Our starting design was an antibody Fv, set against a phage integrase N-terminal SAM-like domain-containing protein from Thiohalobacter sp. IOR34.

The target: MTGIRLLDQVRNTIRALHYSRKTEQAYCYWIRHYIRFHQYRHPISLCNRDVARFLSHLALERRLSVTSQHQAFNALVFLYAEVLGKPLGKADGWVRESCSVLGHG

The starting design: VH: EVKLHQSGAELVNPGASVKISCKAPGYSFTNPFTEWVKQRPGHGLEWIGEIIPLLNYINYNEKFKDKATFTADTSSNTAYMQLSSLTSDDSAVYYCAKLLIRYWGQGTTVTVSS VL: DIELTQSPSSMYASLGERVTITCKASQDVRKWLNWFQQKPGKSPKTLIYHAKNLMDGVPSRFSGSGSGQDYSLIISSLEFEDMGIYYCLQSGSSVATFGGGTKLELK

Computed backbone of the complex, before any changes:
Amino acid sequence: MTGIRLLDQVRNTIRALHYSRKTEQAYCYWIRHYIRFHQYRHPISLCNRDVARFLSHLALERRLSVTSQHQAFNALVFLYAEVLGKPLGKADGWVRESCSVLGHG
Amino acid sequence: EVKLHQSGAELVNPGASVKISCKAPGYSFTNPFTEWVKQRPGHGLEWIGEIIPLLNYINYNEKFKDKATFTADTSSNTAYMQLSSLTSDDSAVYYCAKLLIRYWGQGTTVTVSS
Amino acid sequence: DIELTQSPSSMYASLGERVTITCKASQDVRKWLNWFQQKPGKSPKTLIYHAKNLMDGVPSRFSGSGSGQDYSLIISSLEFEDMGIYYCLQSGSSVATFGGGTKLELK
């Protein structure tokens, strides 16, 4: 059920931001594959390394083009920043991100 | 098969710095994921940290946060680790690994003279 | 940090023998566990990623299993070339950690 509720949120956010239907279709496609890859774990409980795991899977196992990998990356940037309110890549050489604490409620 | 090439062995004085390079020729946009590992006899393998330039993300093991600095040059597909304020405890073989520890470099031996 | 306990620390086995090496994590690592082999004077070589996925070019006699905190590397029929040190690595938490290693020697 994680995928259904999350994809509804994604669609609602895309439409509220007035993105194109082509963008909506592409982002929903990549986000669906991302959550499927992580066995339907909610993305709020995942972290930067889990994004890297998925992108590596697209490159190495599915052997997708660089263009497709970039489209997937953009969809995930959107997901975390605009839908989940938790932007990817808060990079500082001194900042730590825990993969295991996101779902602790 | 992915082949990672690291810069050559270093013999350095205490207090100096060294910069180790790691290159993965021919890889695309998602290849800059780089992890760094230290190996010494009696201390096993230690994960130093990771850099994912695409995500603007660096994560250091707390043990190494004041020792190691990661950078990357995506135009040359090269990752770097600088080790600063070297002591004898820093004498080790340093590996780069890529794509979340699936592929390993050949190692770079750093020897800090006394 | 998540501690990984490999068992045994060393072992002797005969050609053709089934070998099992275990890796127990102090916390659930959600199958983000790799296995690799290191031969003397060589860099490590990854055999298994994500608990059970075999790297390209690794013989099918190698397999991985496990979930949660308990993981195993299995060599179904030991060959001479399989001697070396085997390590597990977890990346289920923000700080990845290695097991202490298992030295595998031919009897």
């Amino acid at each position: 059920m994680t995928g259904i509720r999350l994809l509804d949120q994604v669609r609602n956010t895309i439409r509220a931001l007035h993105y194109s239907r082509k963008t909506e279709q592409a982002y929903c496609y990549w986000i669906r594959h991302y959550i499927r890859f992580h066995q339907y774990r909610h993305p709020i409980s995942l972290c930067n390394r889990d994004v890297a795991r998925f992108l590596s899977h697209l490159a190495l196992e599915r052997r997708l083009s660089v263009t497709s990998q970039h489209q997937a990356f953009n969809a995930l940037v959107f997901l975390y920043a605009e839908v989940l309110g938790k932007p990817l890549g808060k990079a500082d050489g001194w900042v730590r991100e825990s993969c295991s604490v996101l779902g602790h409620g | 098969e992915v082949k990672l090439h690291q810069s050559g062995a270093e013999l350095v004085n205490p207090g100096a710095s060294v910069k180790i390079s790691c290159k993965a020729p021919g890889y695309s946009f998602t290849n800059p994921f780089t992890e760094w590992v230290k190996q010494r006899p009696g201390h096993g393998l230690e994960w130093i940290g990771e850099i994912i330039p695409l995500l603007n993300y660096i994560n250091y093991n707390e043990k190494f946060k004041d020792k190691a600095t990661f950078t990357a040059d995506t135009s040359s597909n090269t990752a770097y680790m600088q080790l600063s304020s070297l002591t004898s405890d820093d004498s080790a073989v340093y590996y780069c690994a890529k794509l979340l520890i699936r592929y390993w470099g050949q190692g770079t031996t750093v020897t800090v003279s006394s | 940090d998540i501690e990984l306990t490999q068992s045994p620390s060393s072992m002797y086995a005969s050609l053709g023998e089934r070998v099992t090496i275990t890796c127990k994590a102090s916390q659930d690592v959600r199958k983000w566990l790799n296995w690799f082999q290191q031969k003397p004077g060589k860099s490590p070589k990854t055999l298994i990623y994500h608990a059970k996925n075999l790297m390209d070019g690794v013989p099918s006699r190698f397999s991985g299993s496990g979930s949660g905190q308990d993981y195993s590397l299995i060599i179904s029929s030991l060959e001479f070339e399989d001697m070396g040190i085997y390590y597990c690595l977890q990346s289920g938490s923000s700080v990845a950690t290695f097991g202490g290693g298992t030295k595998l020697e031919l009897k």

Every structure and binding effect here was computed, and none was measured. HC and LC mark the antibody's heavy and light chains, and residues without either label belong to the target. Numbering runs sequentially along each chain.

At the start, HC Phe29, HC Leu54 and HC Leu55 gathered around the target's Phe73. HC Glu50 and the backbone of the third LC loop held Arg49, while LC Trp32 lay against Phe37 and Arg53. HC Arg102 formed a salt bridge with Glu61.

## Variant 1

HC Ile52Val shortened a side chain that only grazed Asn48 and Ala52. The model's output was impaired binding, so the starting design stayed. The valine brushed Ala52 alone, and HC Thr30 stopped resting on Gln69. The smaller residue may have left a looser fit.

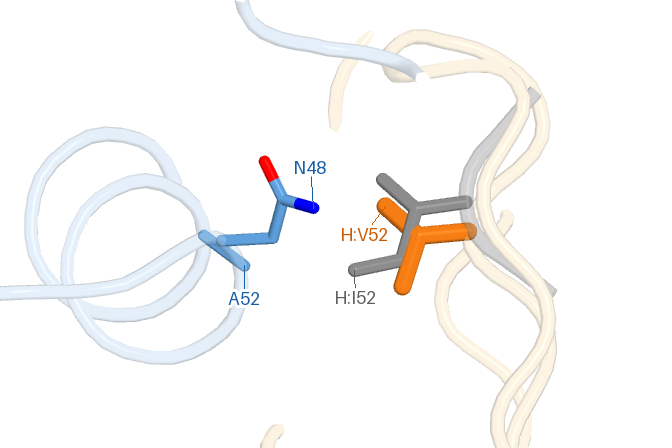
HC Ile52Val beside Asn48 and Ala52, with the old side chain gray, the new one orange and the target's residues blue. Here and below, any dashes link polar atoms that lie close in one sampled model; the text counts only contacts that most of the models share.

## Variant 2

LC Ala96Ser added a hydroxyl to the third LC loop, where alanine had no lasting contact. It rendered the binder stickier in the prediction and was carried forward. The serine hydrogen-bonded to Arg49, which also gained a salt bridge from HC Glu35. That polar setting probably suited the arginine well enough to outweigh its lost contacts with HC Leu100 and LC Ser94.

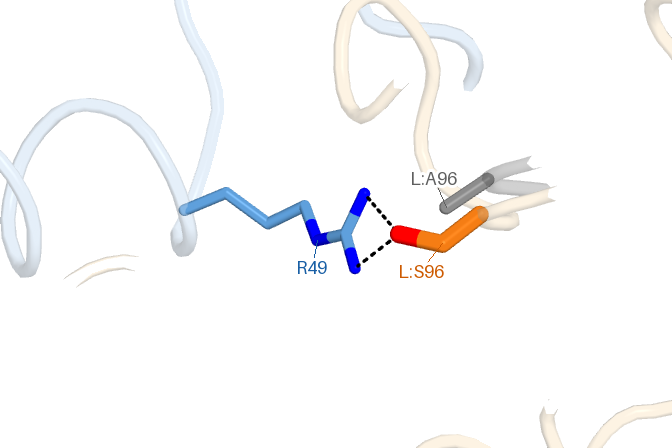
LC Ala96Ser beside Arg49.

## Variant 3

HC Leu54Met/Tyr57Phe and LC Ser91Gly changed residues touching Phe73, Asn48 and Arg53, respectively. The computed verdict was a binder about equivalent to the best design so far, which stayed. Methionine kept Phe73, phenylalanine kept Asn48 and added Gly89, and glycine retained only the backbone bond to Arg53. The similar HC side chains apparently did similar jobs.

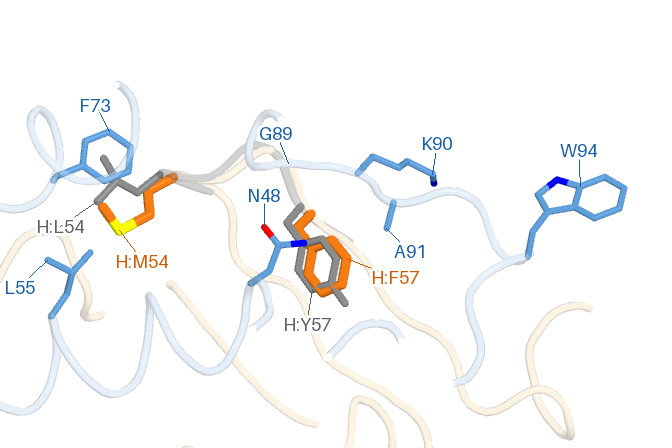
HC Leu54Met/Tyr57Phe among target residues including Asn48, Phe73 and Gly89.

## Variant 4

Next came LC Arg30His/Trp32Asp/Gly92Asn. The arginine had paired with Asp50, close to the like-charged Arg41 and Arg53. The tryptophan had covered Phe37 and Arg53, and the glycine had skimmed Arg53.

For predicted binding, the set was detrimental. Histidine and asparagine both met Arg41, but the aspartate sat near Asp50. Trading aromatic packing for charge repulsion is a plausible cause, though that swap was never tried alone.

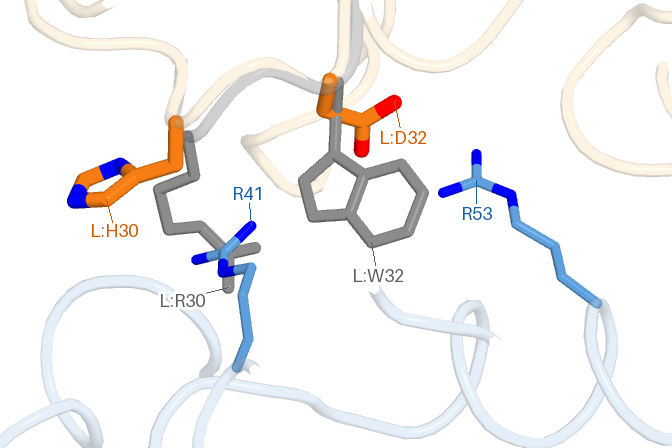
LC Arg30His/Trp32Asp near Arg41 and Arg53, with the old binder laid onto the new pose.

## Variant 5

HC Tyr57Ser came with LC Asn53Lys/Val95Thr. The tyrosine had leaned on Asn48, the asparagine had no steady partner, and the valine had grazed Arg49 and Arg96. The model returned improved binding, making this the best design so far.

Serine kept the Asn48 contact, lysine formed a salt bridge with Glu61, and threonine's backbone bonded to Arg49. HC Asn56 also gained hydrogen bonds to the backbone of Lys90 and the target's Val95. Both charge pairing and a closer-fitting second HC loop may have helped, but we cannot credit any single swap.

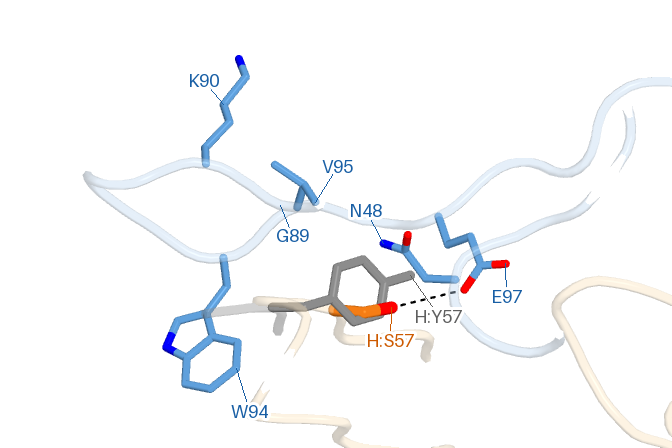
HC Tyr57Ser among target residues including Asn48, Lys90 and Val95.

## Variant 6

In HC Phe29Leu/Ile52Leu/Ile58Leu, the phenylalanine had touched the target's Leu55, Gln69, His70 and Phe73. The first isoleucine had met Ala52, and the second Trp94 and Val95. The modelled binder was about as sticky as before, and the swaps were not kept. HC Leu29 lost the target's Leu55 and Phe73 but made a backbone bond to Gln69, HC Leu52 added Asn48, and HC Leu58 held the same partners. Gains and losses may have cancelled.

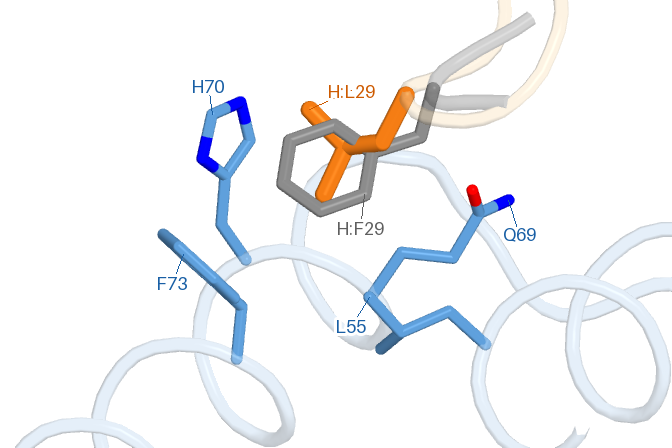
HC Phe29Leu with the target's Leu55, Gln69, His70 and Phe73.

## Variant 7

HC Tyr103Phe removed the hydroxyl from a ring that just reached Leu60. The predicted verdict was an equivalent binder, so the tyrosine stayed. Phenylalanine made the same faint contact, suggesting that the hydroxyl contributed little.

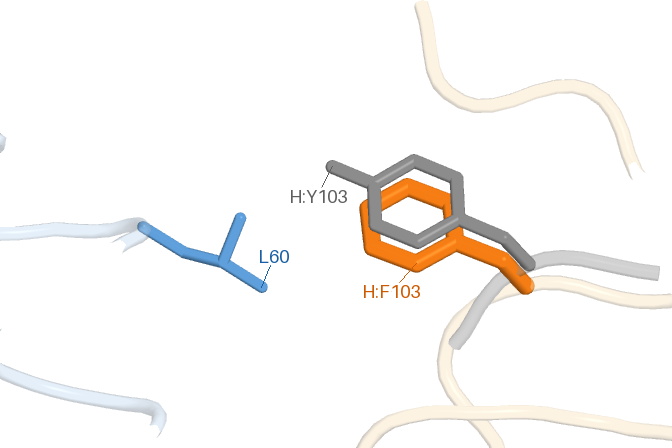
HC Tyr103Phe beside Leu60.

## Variant 8

LC Ser96Tyr replaced the serine that hydrogen-bonded to Arg49. For computed binding, it was severely detrimental. Tyrosine still bonded to Arg49 and lay against it, but the binder shifted, and HC Tyr27 and HC Phe29 lost packing contacts. With serine beating alanine, and tyrosine far behind, this site seemed to suit a hydroxyl only on a small side chain.

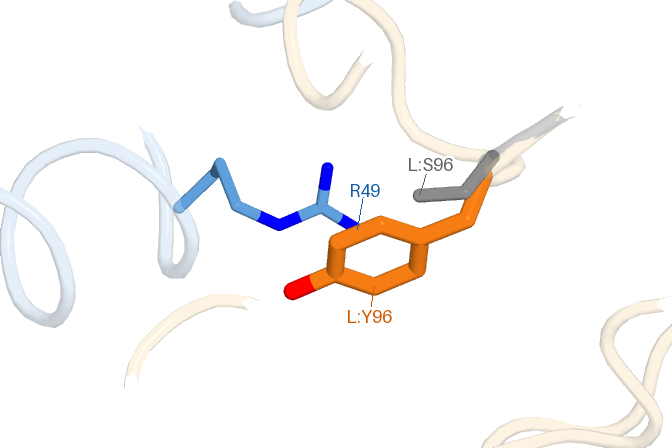
LC Ser96Tyr beside Arg49, with the old binder laid onto the new pose.

## Variant 9

HC Leu55Phe/Ser57Val came with LC Lys52Thr. The leucine had nestled among Asn48, Val51, Ala52 and Phe73, the serine had touched Asn48, and the lysine had no stable contact. The model reported impaired binding. Phenylalanine exchanged Ala52 for Leu88, valine made only glancing contacts, and threonine found no partner. HC Ile52 also lost Ala52, so the added bulk may have unseated the loop.

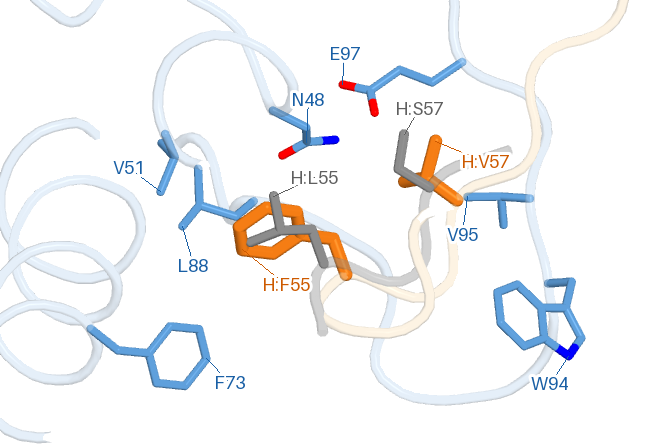
HC Leu55Phe/Ser57Val among target residues including Asn48, Val51, Phe73 and Leu88.

## Variant 10

HC Leu55Asn put a polar residue of similar size among those same neighbors: Asn48, Val51, Ala52 and Phe73. It left the binder less sticky in the prediction. Asparagine hydrogen-bonded to Asn48 but let go of the nonpolar partners. The new bond probably could not repay the lost hydrophobic packing.

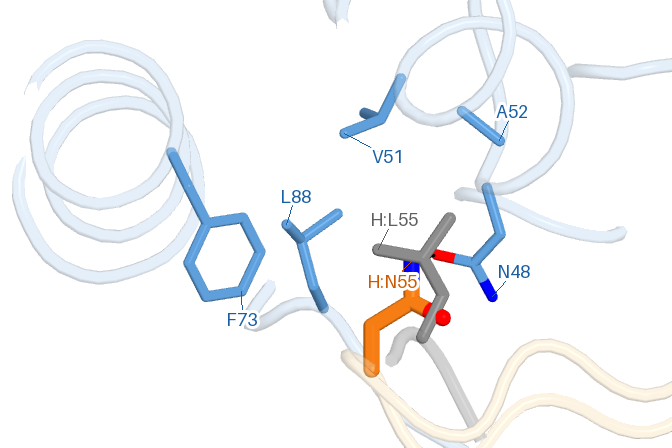
HC Leu55Asn with Asn48, Val51, Ala52, Phe73 and Leu88.

## Variant 11

HC Glu50Ser/Ile58Thr/Leu100Arg replaced a glutamate paired with Arg49, an isoleucine alongside Trp94 and Val95, and a leucine against Arg53. The computed verdict was a greatly impaired binder. It could not be placed reliably on the target, so its contacts are unknown. Removing an acid and adding a positive charge near the target's arginines may have made the surfaces repel.

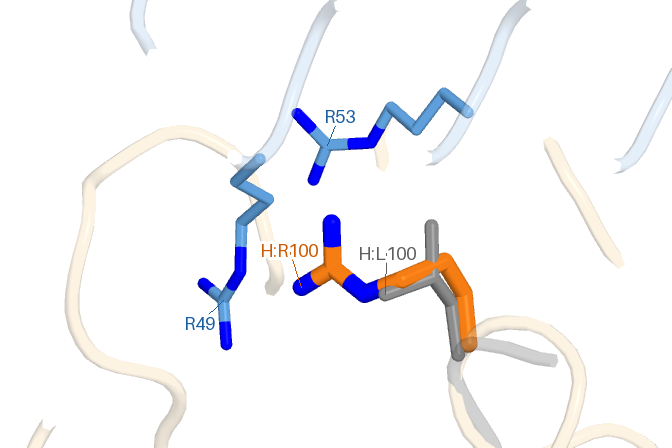
HC Leu100Arg near Arg49 and Arg53, with the variant laid onto the earlier design's pose.

## Variant 12

HC Ile51Tyr/Leu54Trp and LC Thr95Ile changed residues contacting Trp94, Phe73 and Arg49, respectively. For modelled binding, the combination was detrimental. Tyrosine lost Trp94, tryptophan only skimmed Phe73, and isoleucine lacked the backbone bond to Arg49. The large rings may have fitted poorly, but contact weakened at every swapped site.

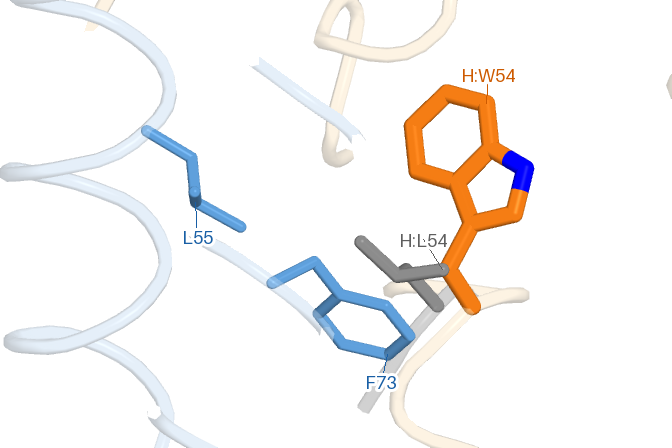
HC Leu54Trp beside the target's Leu55 and Phe73.

## Variant 13

HC Glu35Arg/Asn59Met came with LC Asp56Glu. The old glutamate had paired with Arg49, the asparagine had bonded to Glu97's backbone, and the aspartate had no regular partner. The model's answer was impaired binding.

The new arginine faced Arg49 and Arg53, and methionine rested on Arg49. LC Glu56 gained a salt bridge to Arg63, while HC Arg102 lost its own to Glu61. The charge reversal is the likeliest cause, although it was not isolated.

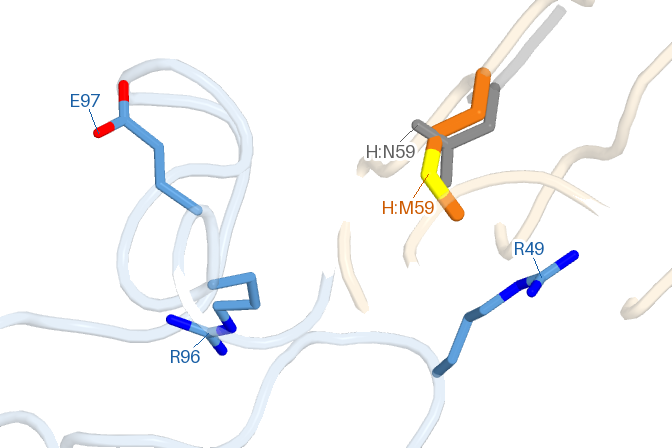
HC Asn59Met with Arg49, Arg96 and Glu97.

## Variant 14

HC Leu55Phe/Asn56Ile came with LC Ser93Asn. The leucine had sat in the patch by Phe73, the asparagine had touched Gly89 and bonded to Lys90 and Val95, and the serine's backbone had held Arg49. The swaps were predicted to make the binder less sticky.

Phenylalanine added contacts with Leu88 and Gly89, and the LC bond survived, but isoleucine lost the asparagine's hydrogen bonds. That loss may have mattered, as may the ring's bulk, since HC Ile52 again came away from Ala52.

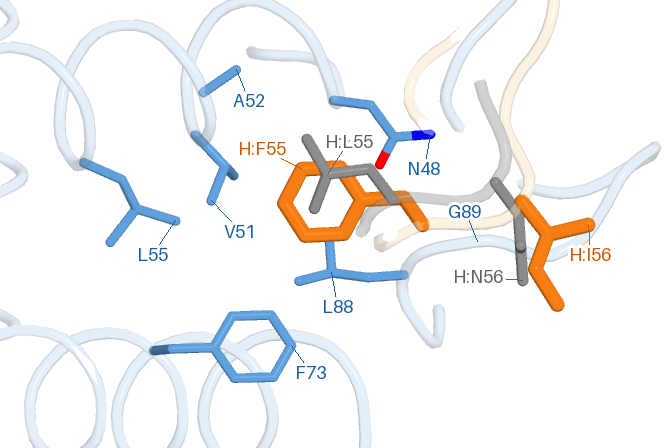
HC Leu55Phe/Asn56Ile among target residues including Ala52, Phe73, Leu88 and Gly89.

## Variant 15

LC Tyr49Val removed a framework tyrosine that lay against Glu61 and hydrogen-bonded to it. The modelled verdict was an equivalent binder, and the swap was not adopted. Valine made no lasting contact. Perhaps the salt bridges from HC Arg102 and LC Lys53 already held Glu61 well enough.

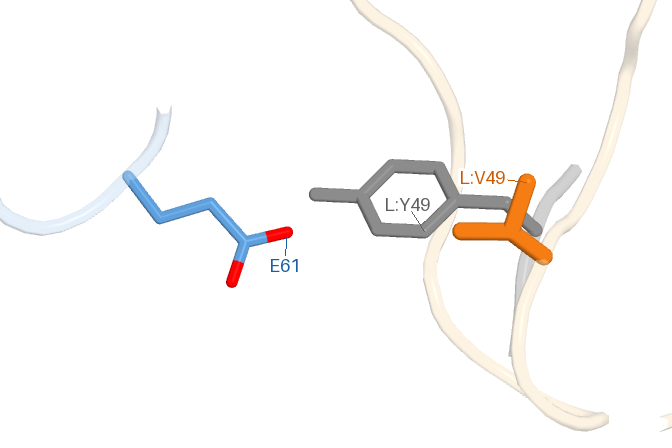
LC Tyr49Val beside Glu61.

## Variant 16

HC Leu54Gly/Asn56Tyr and LC Gly92Pro changed the leucine on Phe73, the asparagine bonded to Lys90 and Val95, and a glycine grazing Arg53. For predicted binding, they were detrimental. The new glycine hardly reached Phe73, and proline only brushed Arg53. Tyrosine spread across Gly89, Lys90, Ala91 and Trp94, keeping the Val95 bond but losing the one to Lys90. Its wider contact apparently could not offset the losses.

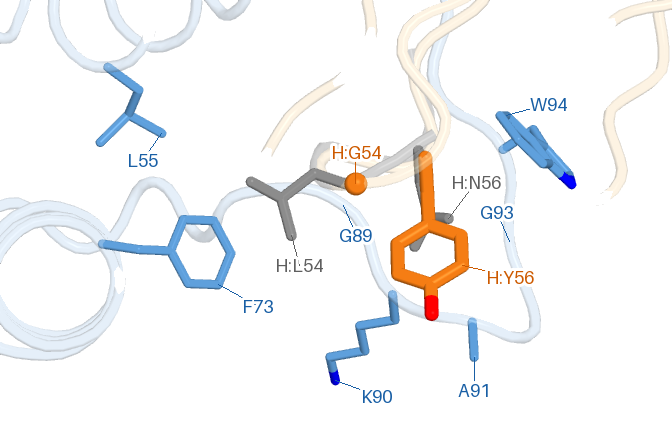
HC Leu54Gly/Asn56Tyr among target residues including Phe73, Gly89, Lys90 and Trp94.

## Variant 17

HC Ile51Val/Tyr103Val and LC Thr95Asn replaced an isoleucine on Trp94, a tyrosine skimming Leu60, and a threonine whose backbone held Arg49. The model gave impaired binding. The Trp94 and Arg49 contacts persisted, while HC Val103 lost the faint touch on Leu60 and HC Tyr27 left Val66. These small changes do not clearly explain the result.

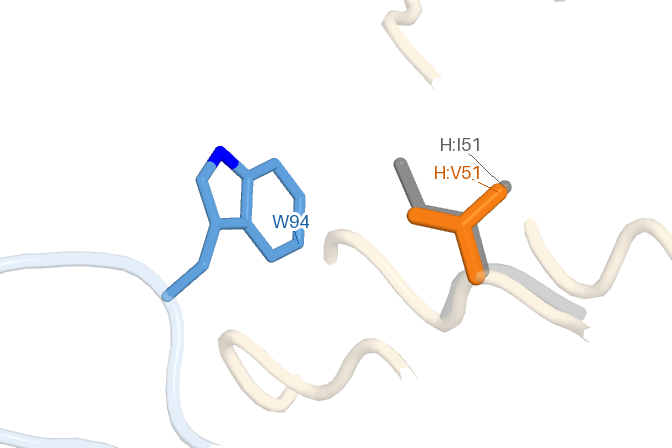
HC Ile51Val beside Trp94.

## What the predictions favor

The overall best was variant 5, carrying HC Tyr57Ser and LC Asn53Lys/Val95Thr/Ala96Ser. Its predicted binding was far better than the starting design's, and its interface was modelled with moderate confidence.

The final design: VH: EVKLHQSGAELVNPGASVKISCKAPGYSFTNPFTEWVKQRPGHGLEWIGEIIPLLNSINYNEKFKDKATFTADTSSNTAYMQLSSLTSDDSAVYYCAKLLIRYWGQGTTVTVSS VL: DIELTQSPSSMYASLGERVTITCKASQDVRKWLNWFQQKPGKSPKTLIYHAKKLMDGVPSRFSGSGSGQDYSLIISSLEFEDMGIYYCLQSGSSTSTFGGGTKLELK

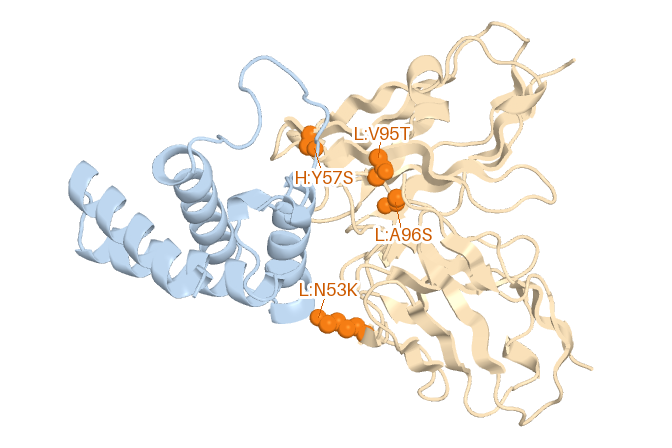
The whole final complex, with the target pale blue, the binder pale orange and the side chains that differ from the start as orange spheres.

So what did this target want? Around Arg49, the predictions favored acids at HC 35 and HC 50, backbone hydrogen bonds from the third LC loop, and a small hydroxyl at LC 96, the only gain traced to a single swap. Beside Arg53, they favored keeping LC Trp32 and HC Leu100. Positive charge was best placed opposite Glu61, at HC 102 and LC 53.

Around Phe73, they favored hydrophobic side chains at HC 29, HC 54 and HC 55, with leucine preferred at HC 55. The best design also had a small residue at HC 57, flanked by HC Asn56 and HC Ile58 bonding to the target's backbone. The ring of LC Tyr49 and the hydroxyl of HC Tyr103 appeared dispensable.

Single swaps argued against a bulky ring at LC 96 and a polar residue at HC 55. Less directly, grouped swaps argued against new positive charge facing Arg49 and Arg53, an acid beside Asp50, and large aromatic rings at HC 51 or HC 54 to HC 56, even where those rings added contacts.